A glutamate juts from a helix at the heart of this site, with leucines on one side and an arginine and a lysine on the other. It belongs to the beta subunit of a nitrile hydratase from Rhizobiaceae, possibly a single domain of that protein, and our binder is a nanobody of 114 residues. Every structure here is computed, and every change in binding reflects how a prediction rates the variant's interface, with nothing measured.

The target sequence: MNTANLQLEGLIMAVAAISDTLVAKGVVTHQEIAAALGQAERAVDRDNDHELSDSNRAATLFPIRVLLLANEAAQRGKTFTFSDYAELVGKLT

The starting nanobody: QVQLVETGGGLVQPGGSLRLSCTASGFTIENYYMTWYRQAPGKQRELVAVIDRDGSRANYTDSVRGRFTISRDNTKNMVYLQMNSLKPEDTAVYYCNVLFGDSWGQGTQVTVSS

Predicted starting complex, target first:
Amino acid sequence: MNTANLQLEGLIMAVAAISDTLVAKGVVTHQEIAAALGQAERAVDRDNDHELSDSNRAATLFPIRVLLLANEAAQRGKTFTFSDYAELVGKLT
Amino acid sequence: QVQLVETGGGLVQPGGSLRLSCTASGFTIENYYMTWYRQAPGKQRELVAVIDRDGSRANYTDSVRGRFTISRDNTKNMVYLQMNSLKPEDTAVYYCNVLFGDSWGQGTQVTVSS
């Protein structure tokens, strides 16, 4: 069991929970969260187009893409597990 | 009433092309990621493509990457799937949906056979 990977999973899901709370209180919308995460995704993608950094680029994009999916599910009133989001990210990358 | 209607399927030879359309009614697609799924006989429905809300980023399952293109027209409330270089293994009923959607239309049959 890799403790650092479990801590990262916990942090990603904590950010998703905080984001959902801000939406529920009317501070931001799901659309605004998606826009911000999308900008972060594009910034990483542009910085990591070199072949030698493919695994580093994928690792950097992974939490952003999990959060994008979690936000999309929350807009439909759904919450899935980290494993569900991780599997979907893997199928699409 | 919320509805997604898929059209544009048909019989085509290997190497051919088809363009599928998805017309949404009863809601506006502009607030949702949109998807195409497919289901071959005896198999589970599988995700094929996904597109973000404004169409700026799309992603594909590996088996179709480079051959299929998802697009959307939010002003017409429509989603499309351009399918090029079709192969027999692409034979399936194709469905559109919102990402994480529970409700499915009838789909449109795509058959690739010589």

Numbering runs sequentially along each chain and follows no antibody scheme. Swaps are always in the binder, and each step is made on, and compared with, the parent sequence, meaning the best design so far.

At the start, the glutamate, target E72, meets all three of the binder's CDR loops. CDR2 also reaches target E41 and L92, while CDR3 lies against target A73, R76, K78 and F80.

What happens with Y32N/V50I/R57Y/F100L? Binder Y32 grazes target E72, Q75 and R76, V50 rests on target L92, and R57 forms salt bridges with target E41 and D45. Binder F100 nestles among target L69, E72, A73, R76, F80 and L88. Predicted binding is greatly reduced, and no reliable pose emerges. Losing the broad ring or the charge pairing could each be costly, but the swaps cannot be judged separately.

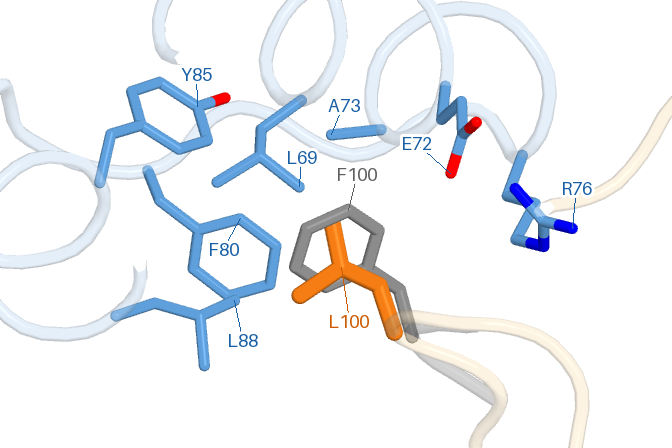
Binder swap F100L, old side chain gray and new one orange, with target residues including L69, A73, F80 and L88 in blue. Here and below, any dashes link polar atoms that lie close in one sampled model; only those that persist from model to model count as bonds in the text.

What about R57G on its own? The CDR2 arginine pairs with target E41 and D45, although it also lies near the positive target R65. The variant scores below the parent sequence and has no trustworthy placement. Glycine offers neither reach nor charge, which probably outweighs any relief from repulsion.

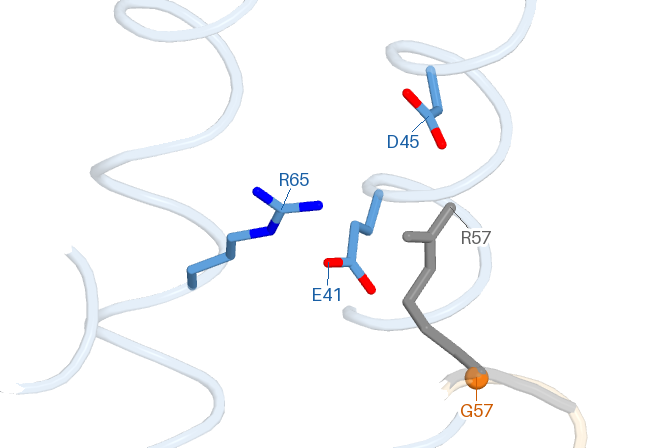
R57G laid onto the earlier pose, beside target E41, D45 and R65.

How does L99E fare, where a CDR3 leucine leans on target E72? It ranks far lower, with no dependable model of the complex. An acid beside an acid is a plausible cause, as is the loss of leucine's nonpolar shape.

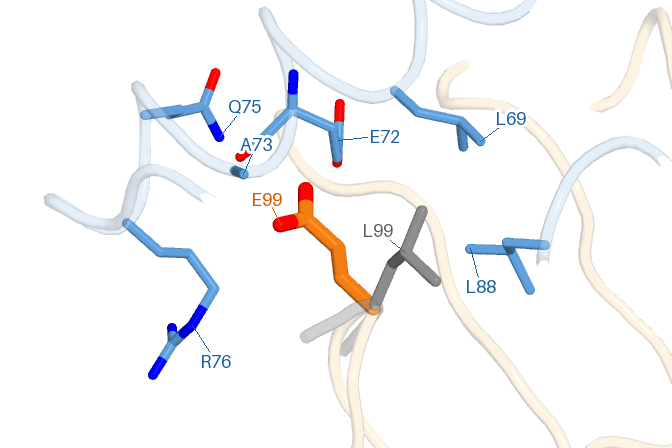
L99E laid onto the earlier pose, with target L69, E72, R76 and L88.

What does Y33F do? This CDR1 tyrosine lies against target E72 and shares a backbone-mediated hydrogen bond with it. Predicted binding is reduced, and the pose becomes uncertain. Only a hydroxyl has gone, so that group seems useful here, though the starting contacts do not reveal why.

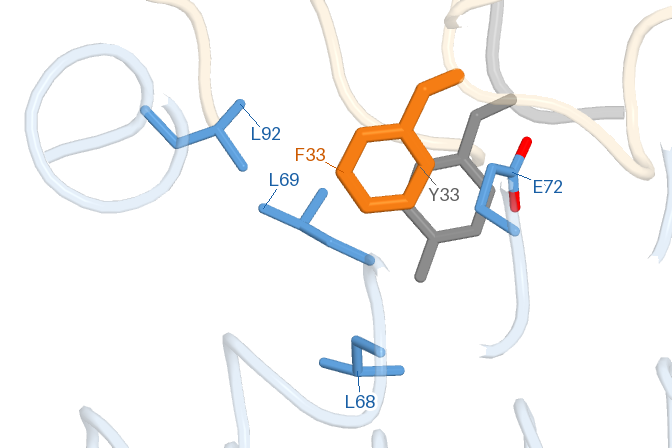
Y33F with target L68, L69, E72 and L92.

Where does Y32V/R53P/R57G/F100A land? Binder Y32 sits at the fringe, R53 pairs with target E72, R57 pairs with target E41 and D45, and F100 covers the patch around target A73 and F80. This step scores far below the parent sequence and yields no convincing complex. R57G is already unfavorable alone, and a stiffening proline or the missing ring may add to the cost.

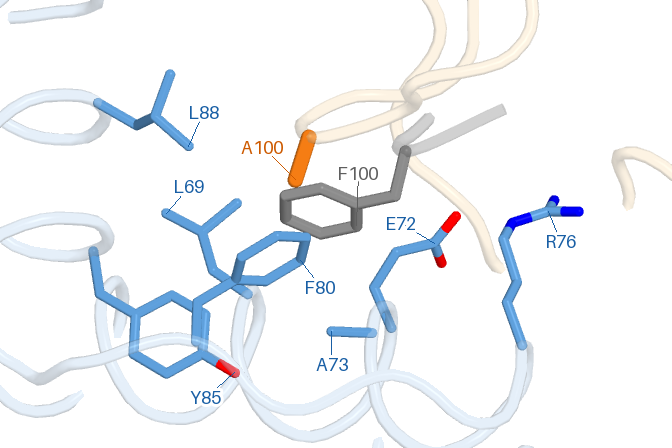
F100A among target L69, A73, R76, F80 and L88.

What comes of D102F, at the CDR3 aspartate that forms a salt bridge with target K78? Predicted binding is sharply reduced. The model cannot place the variant with confidence, but a phenyl ring has no charge to offer the lysine, so the lost pairing is the likely reason.

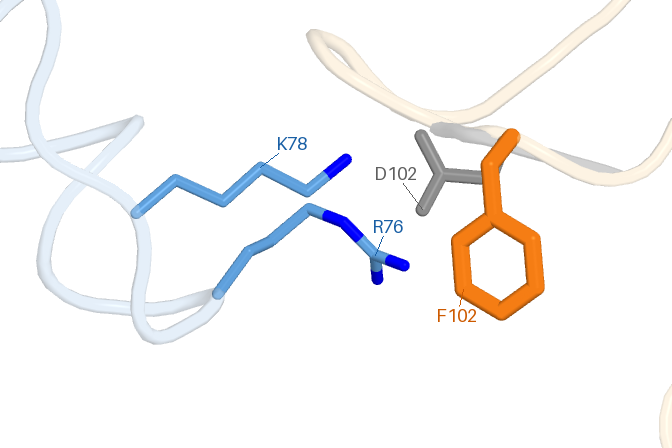
D102F laid onto the earlier pose, near target R76 and K78.

And Y33I/R53I/R57I/L99M? Binder Y33, R53 and L99 all contact target E72, while R57 reaches target E41 and D45. The variant ranks lower, again without a settled pose. Nonpolar side chains probably suit these acids poorly, though no single swap can be blamed.

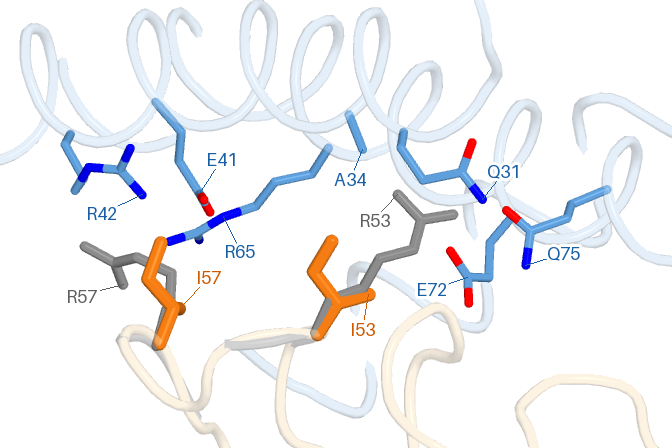
R57I and R53I laid onto the earlier pose, with target E41, R42, R65 and E72.

What follows from R53M alone, at the arginine paired with target E72? Predicted binding is greatly reduced, and no firm pose remains. Methionine keeps much of the length but has no charged tip, which suggests that a positive, hydrogen-bonding group matters in this part of CDR2.

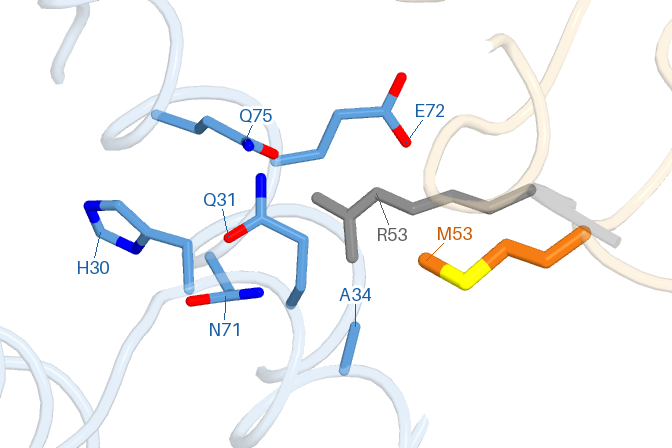
R53M with target Q31, A34, E72 and Q75.

How about V50M/R53D/L99F/D102T? Binder V50 touches target L92, R53 and L99 meet target E72, and D102 pairs with target K78. The combination ranks far lower, and its placement is unreliable. Reversing one charge and erasing another could explain that, but the two bulkier side chains may also contribute.

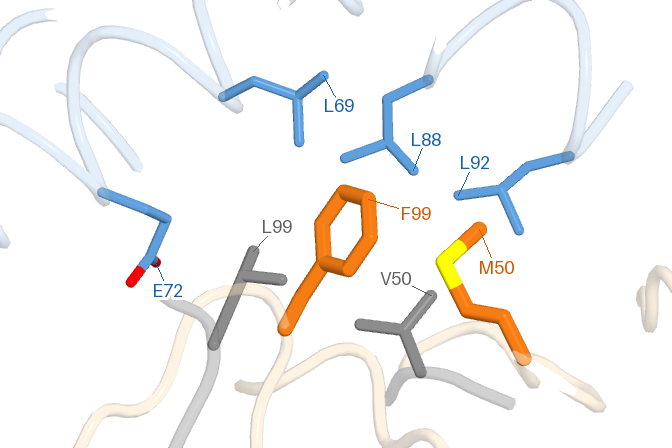
L99F and V50M with target L69, E72, L88 and L92.

What does V98E bring, where a CDR3 valine rests against target R76? Predicted binding is essentially unchanged, and the swap is not kept. The glutamate still lies against R76 and adds a salt bridge to it, but also comes close to target E72. Elsewhere, binder Y33 gains contact with target L69, while binder R53 loses its bridge to E72 and nears target R42. The gains and penalties may simply cancel.

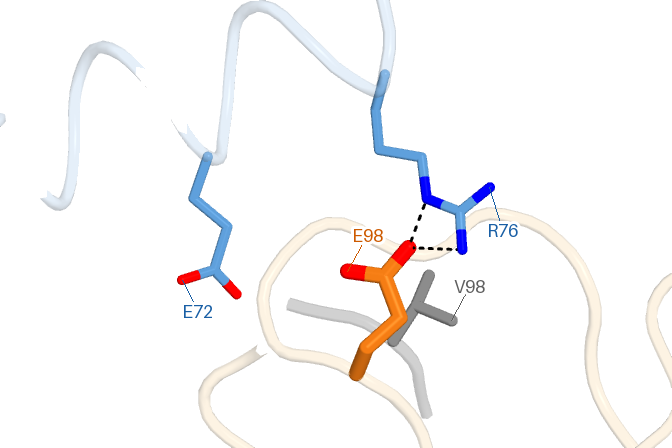
V98E with target E72 and R76.

What of G101K, at a CDR3 glycine that only brushes target R76? It scores far below the parent sequence, with no credible pose to inspect. A long, positive side chain beside the target's arginine would plausibly be repelled.

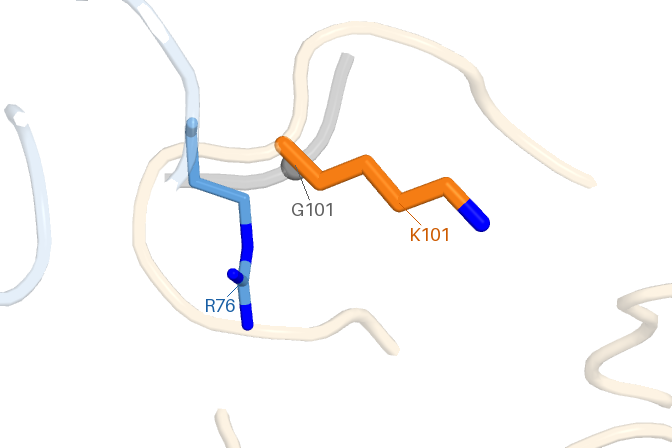
G101K beside target R76.

How does R53F compare, with a ring replacing the arginine that pairs with target E72? Predicted binding is reduced, and the binder's position is left in doubt. The cost is smaller than with methionine, yet neither nonpolar residue appears to stand in for a charged one.

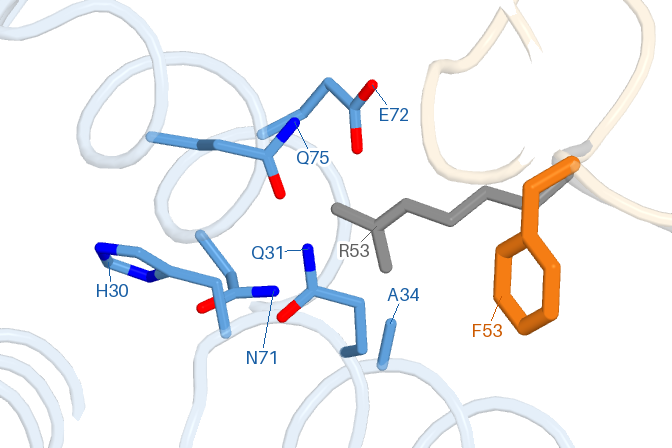
R53F laid onto the earlier pose, with target Q31, A34, E72 and Q75.

What happens with L99V, again at the leucine lying on target E72? The variant ranks far lower and lacks a reliable pose. Valine adds no charge, so repulsion cannot be the whole story at this position. Leucine's reach and shape probably matter, since both a shorter side chain and an acidic one fare poorly.

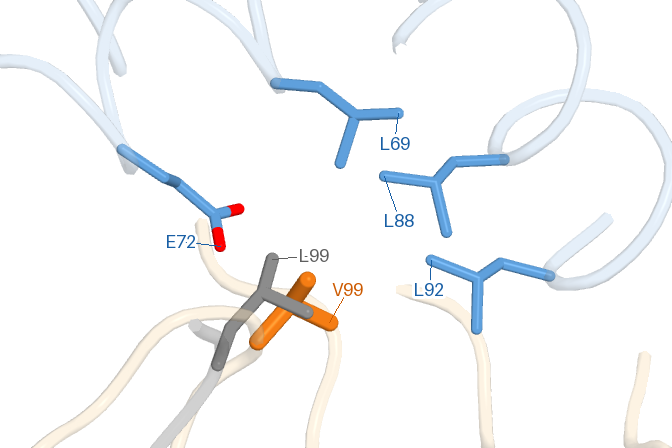
L99V with target L69, E72, L88 and L92.

And N59H, at a CDR2 asparagine that scarcely reaches target L92? Predicted binding is improved, and this variant becomes the parent sequence. The histidine lies against target K91, its ring perhaps giving the lysine's long chain a broader surface to rest on.

Other contacts shift too. Binder Y32 gains a hydrogen bond to target Q75, and Y33 reaches target L69. Binder R57 lets go of target D45, F100 leaves target L88, and R53 gives up target E72 and nears target R42. Whatever R53 contributes, then, that particular salt bridge seems dispensable.

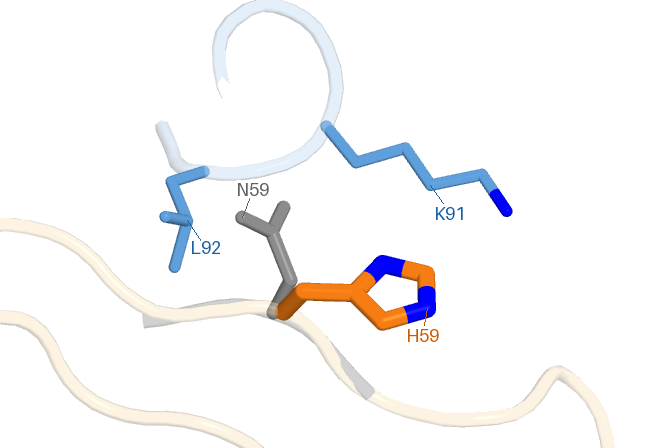
N59H with target K91 and L92, the old binder laid onto the new pose.

Where does Y33Q/S56R/F100N/S103D take us? Binder Y33 now touches target L69, E72 and L92, and F100 lies on target E72, A73, R76 and F80. Binder S56 skims target T93, and S103 has no steady partner. Predicted binding is greatly reduced, with no persuasive complex. Stripping away both rings may leave nonpolar surface uncovered, but the added charges cannot be ruled out.

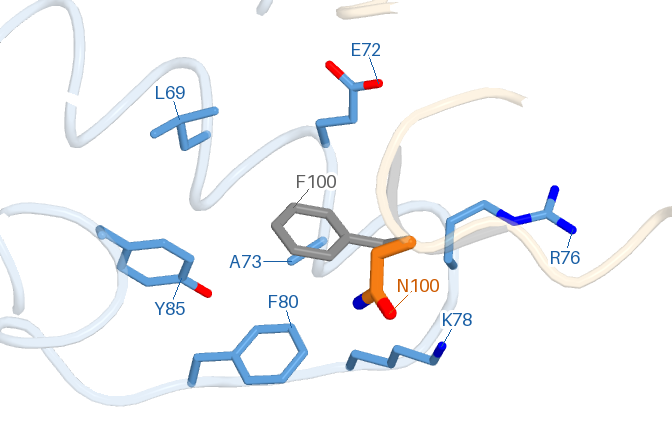
F100N laid onto the earlier pose, among target L69, A73, R76, F80 and Y85.

What does R57N do? In the present parent sequence, this arginine stretches along target R65, L92 and T93 and hydrogen-bonds to the backbone of target V89 and L92. The variant scores far below it and cannot be placed reliably. Asparagine, like glycine, is short and neutral, and presumably cannot span that distance.

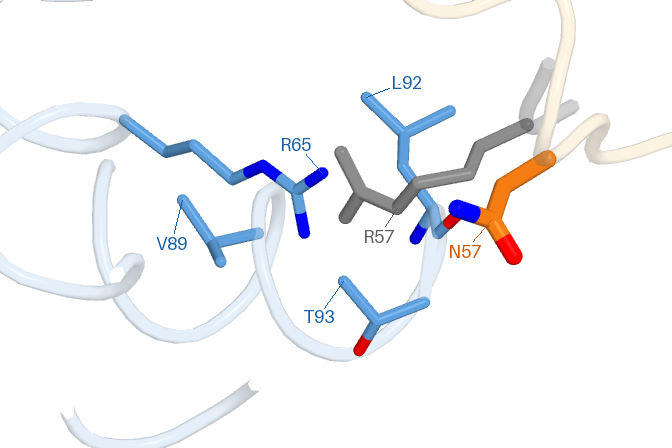
R57N with target R65, V89, L92 and T93.

How does N31Y fare, at a CDR1 asparagine lightly touching target A34 and E72? It ranks about level with the parent sequence and is set aside. The tyrosine merely grazes E72, and although binder H59 picks up target L92, the new ring seems to find little to hold.

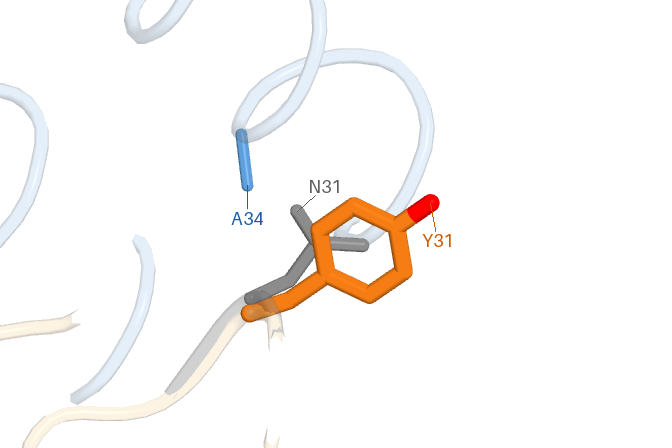
N31Y near target A34.

What about its neighbor, with Y32H? This tyrosine hydrogen-bonds to target Q31 and Q75 and lies against target E72 and Q75. The variant ranks higher and becomes the parent sequence, carrying H59 along. The histidine rests on E72 and hydrogen-bonds to it, while binder Y33 gains target L68. A smaller ring able to donate a hydrogen bond may suit the glutamate better.

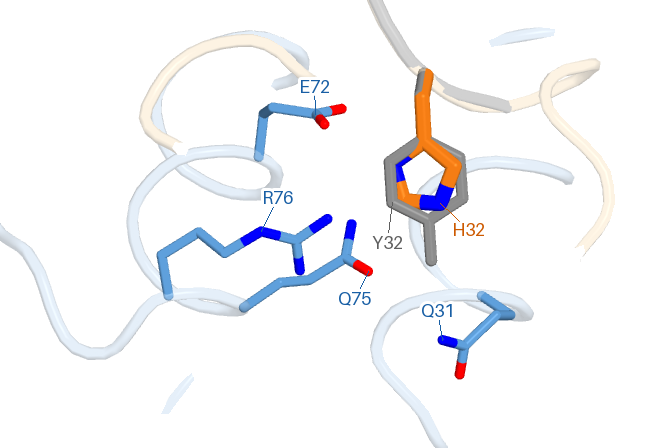
Y32H with target Q31, E72, Q75 and R76.

And what of N31Y/Y33S/A58K/G101N? Binder N31 now rests on target A34, and Y33 on target L68, L69 and L92. Binder A58 shares a backbone-to-backbone hydrogen bond with target T93, and G101 brushes target R76. Predicted binding is improved, and all four swaps are kept.

Binder Y31 settles on target Q31, S33 hydrogen-bonds to target E72, K58 preserves the backbone link, and N101 lies against R76. Binder F100 gains target Y85 and L88, while H32 loses its hold on E72. Serine may supply a hydroxyl with less bulk, and neutral asparagine may avoid lysine's repulsion. Still, no swap can take the credit, and N31Y alone made no real difference on an earlier parent sequence.

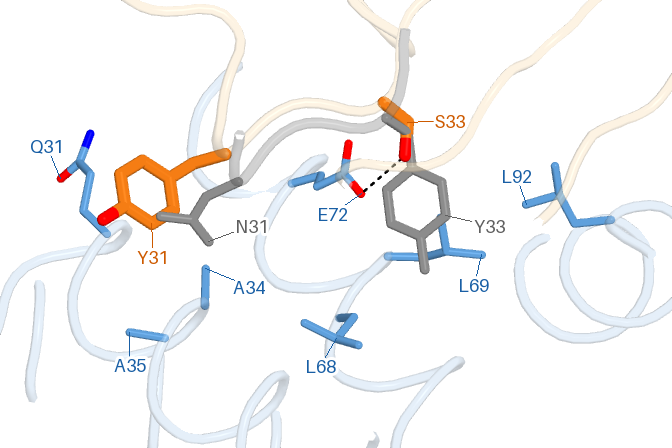
Y33S and N31Y with target Q31, A34, L68, L69, E72 and L92.

This last variant, carrying N31Y/Y32H/Y33S/A58K/N59H/G101N, is the best overall. It scores far above the starting nanobody, and its interface is predicted with confidence.

The final sequence: QVQLVETGGGLVQPGGSLRLSCTASGFTIEYHSMTWYRQAPGKQRELVAVIDRDGSRKHYTDSVRGRFTISRDNTKNMVYLQMNSLKPEDTAVYYCNVLFNDSWGQGTQVTVSS

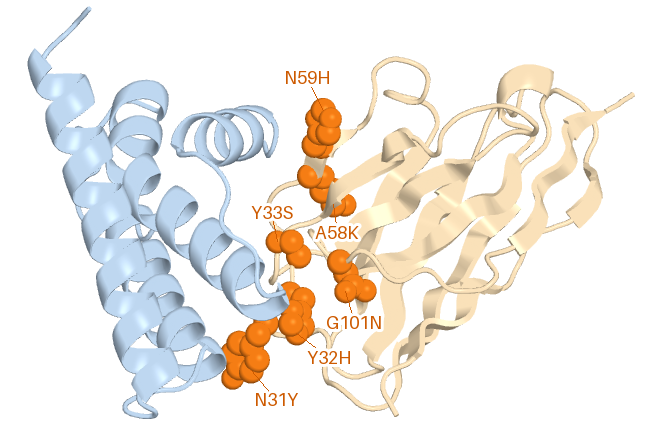
The whole final complex, target pale blue and binder pale orange, with side chains that differ from the start as orange spheres.

So what does this target want from a binder? In CDR3, the predictions favor leucine at 99, which ends up on target L88, and aspartate at 102 to pair with target K78. They also point to a large aromatic at 100 for the patch around target A73, R76, F80, Y85 and L88, although F100 is only ever changed alongside other residues.

In CDR2, they favor arginines at 53 and 57. Both finally pair with target E41, with binder R53 lying on target L68 and E72, and R57 reaching the backbone of target L92. Histidine at 59 suits target K91 and L92. In CDR1, they favor hydrogen-bonding side chains near target E72: histidine at 32 and, more tentatively, a hydroxyl bearer at 33.

The predictions argue against nonpolar replacements at binder positions 53 and 102, short neutral ones at 57, valine or glutamate at 99, phenylalanine at 33, and lysine at 101 beside target R76.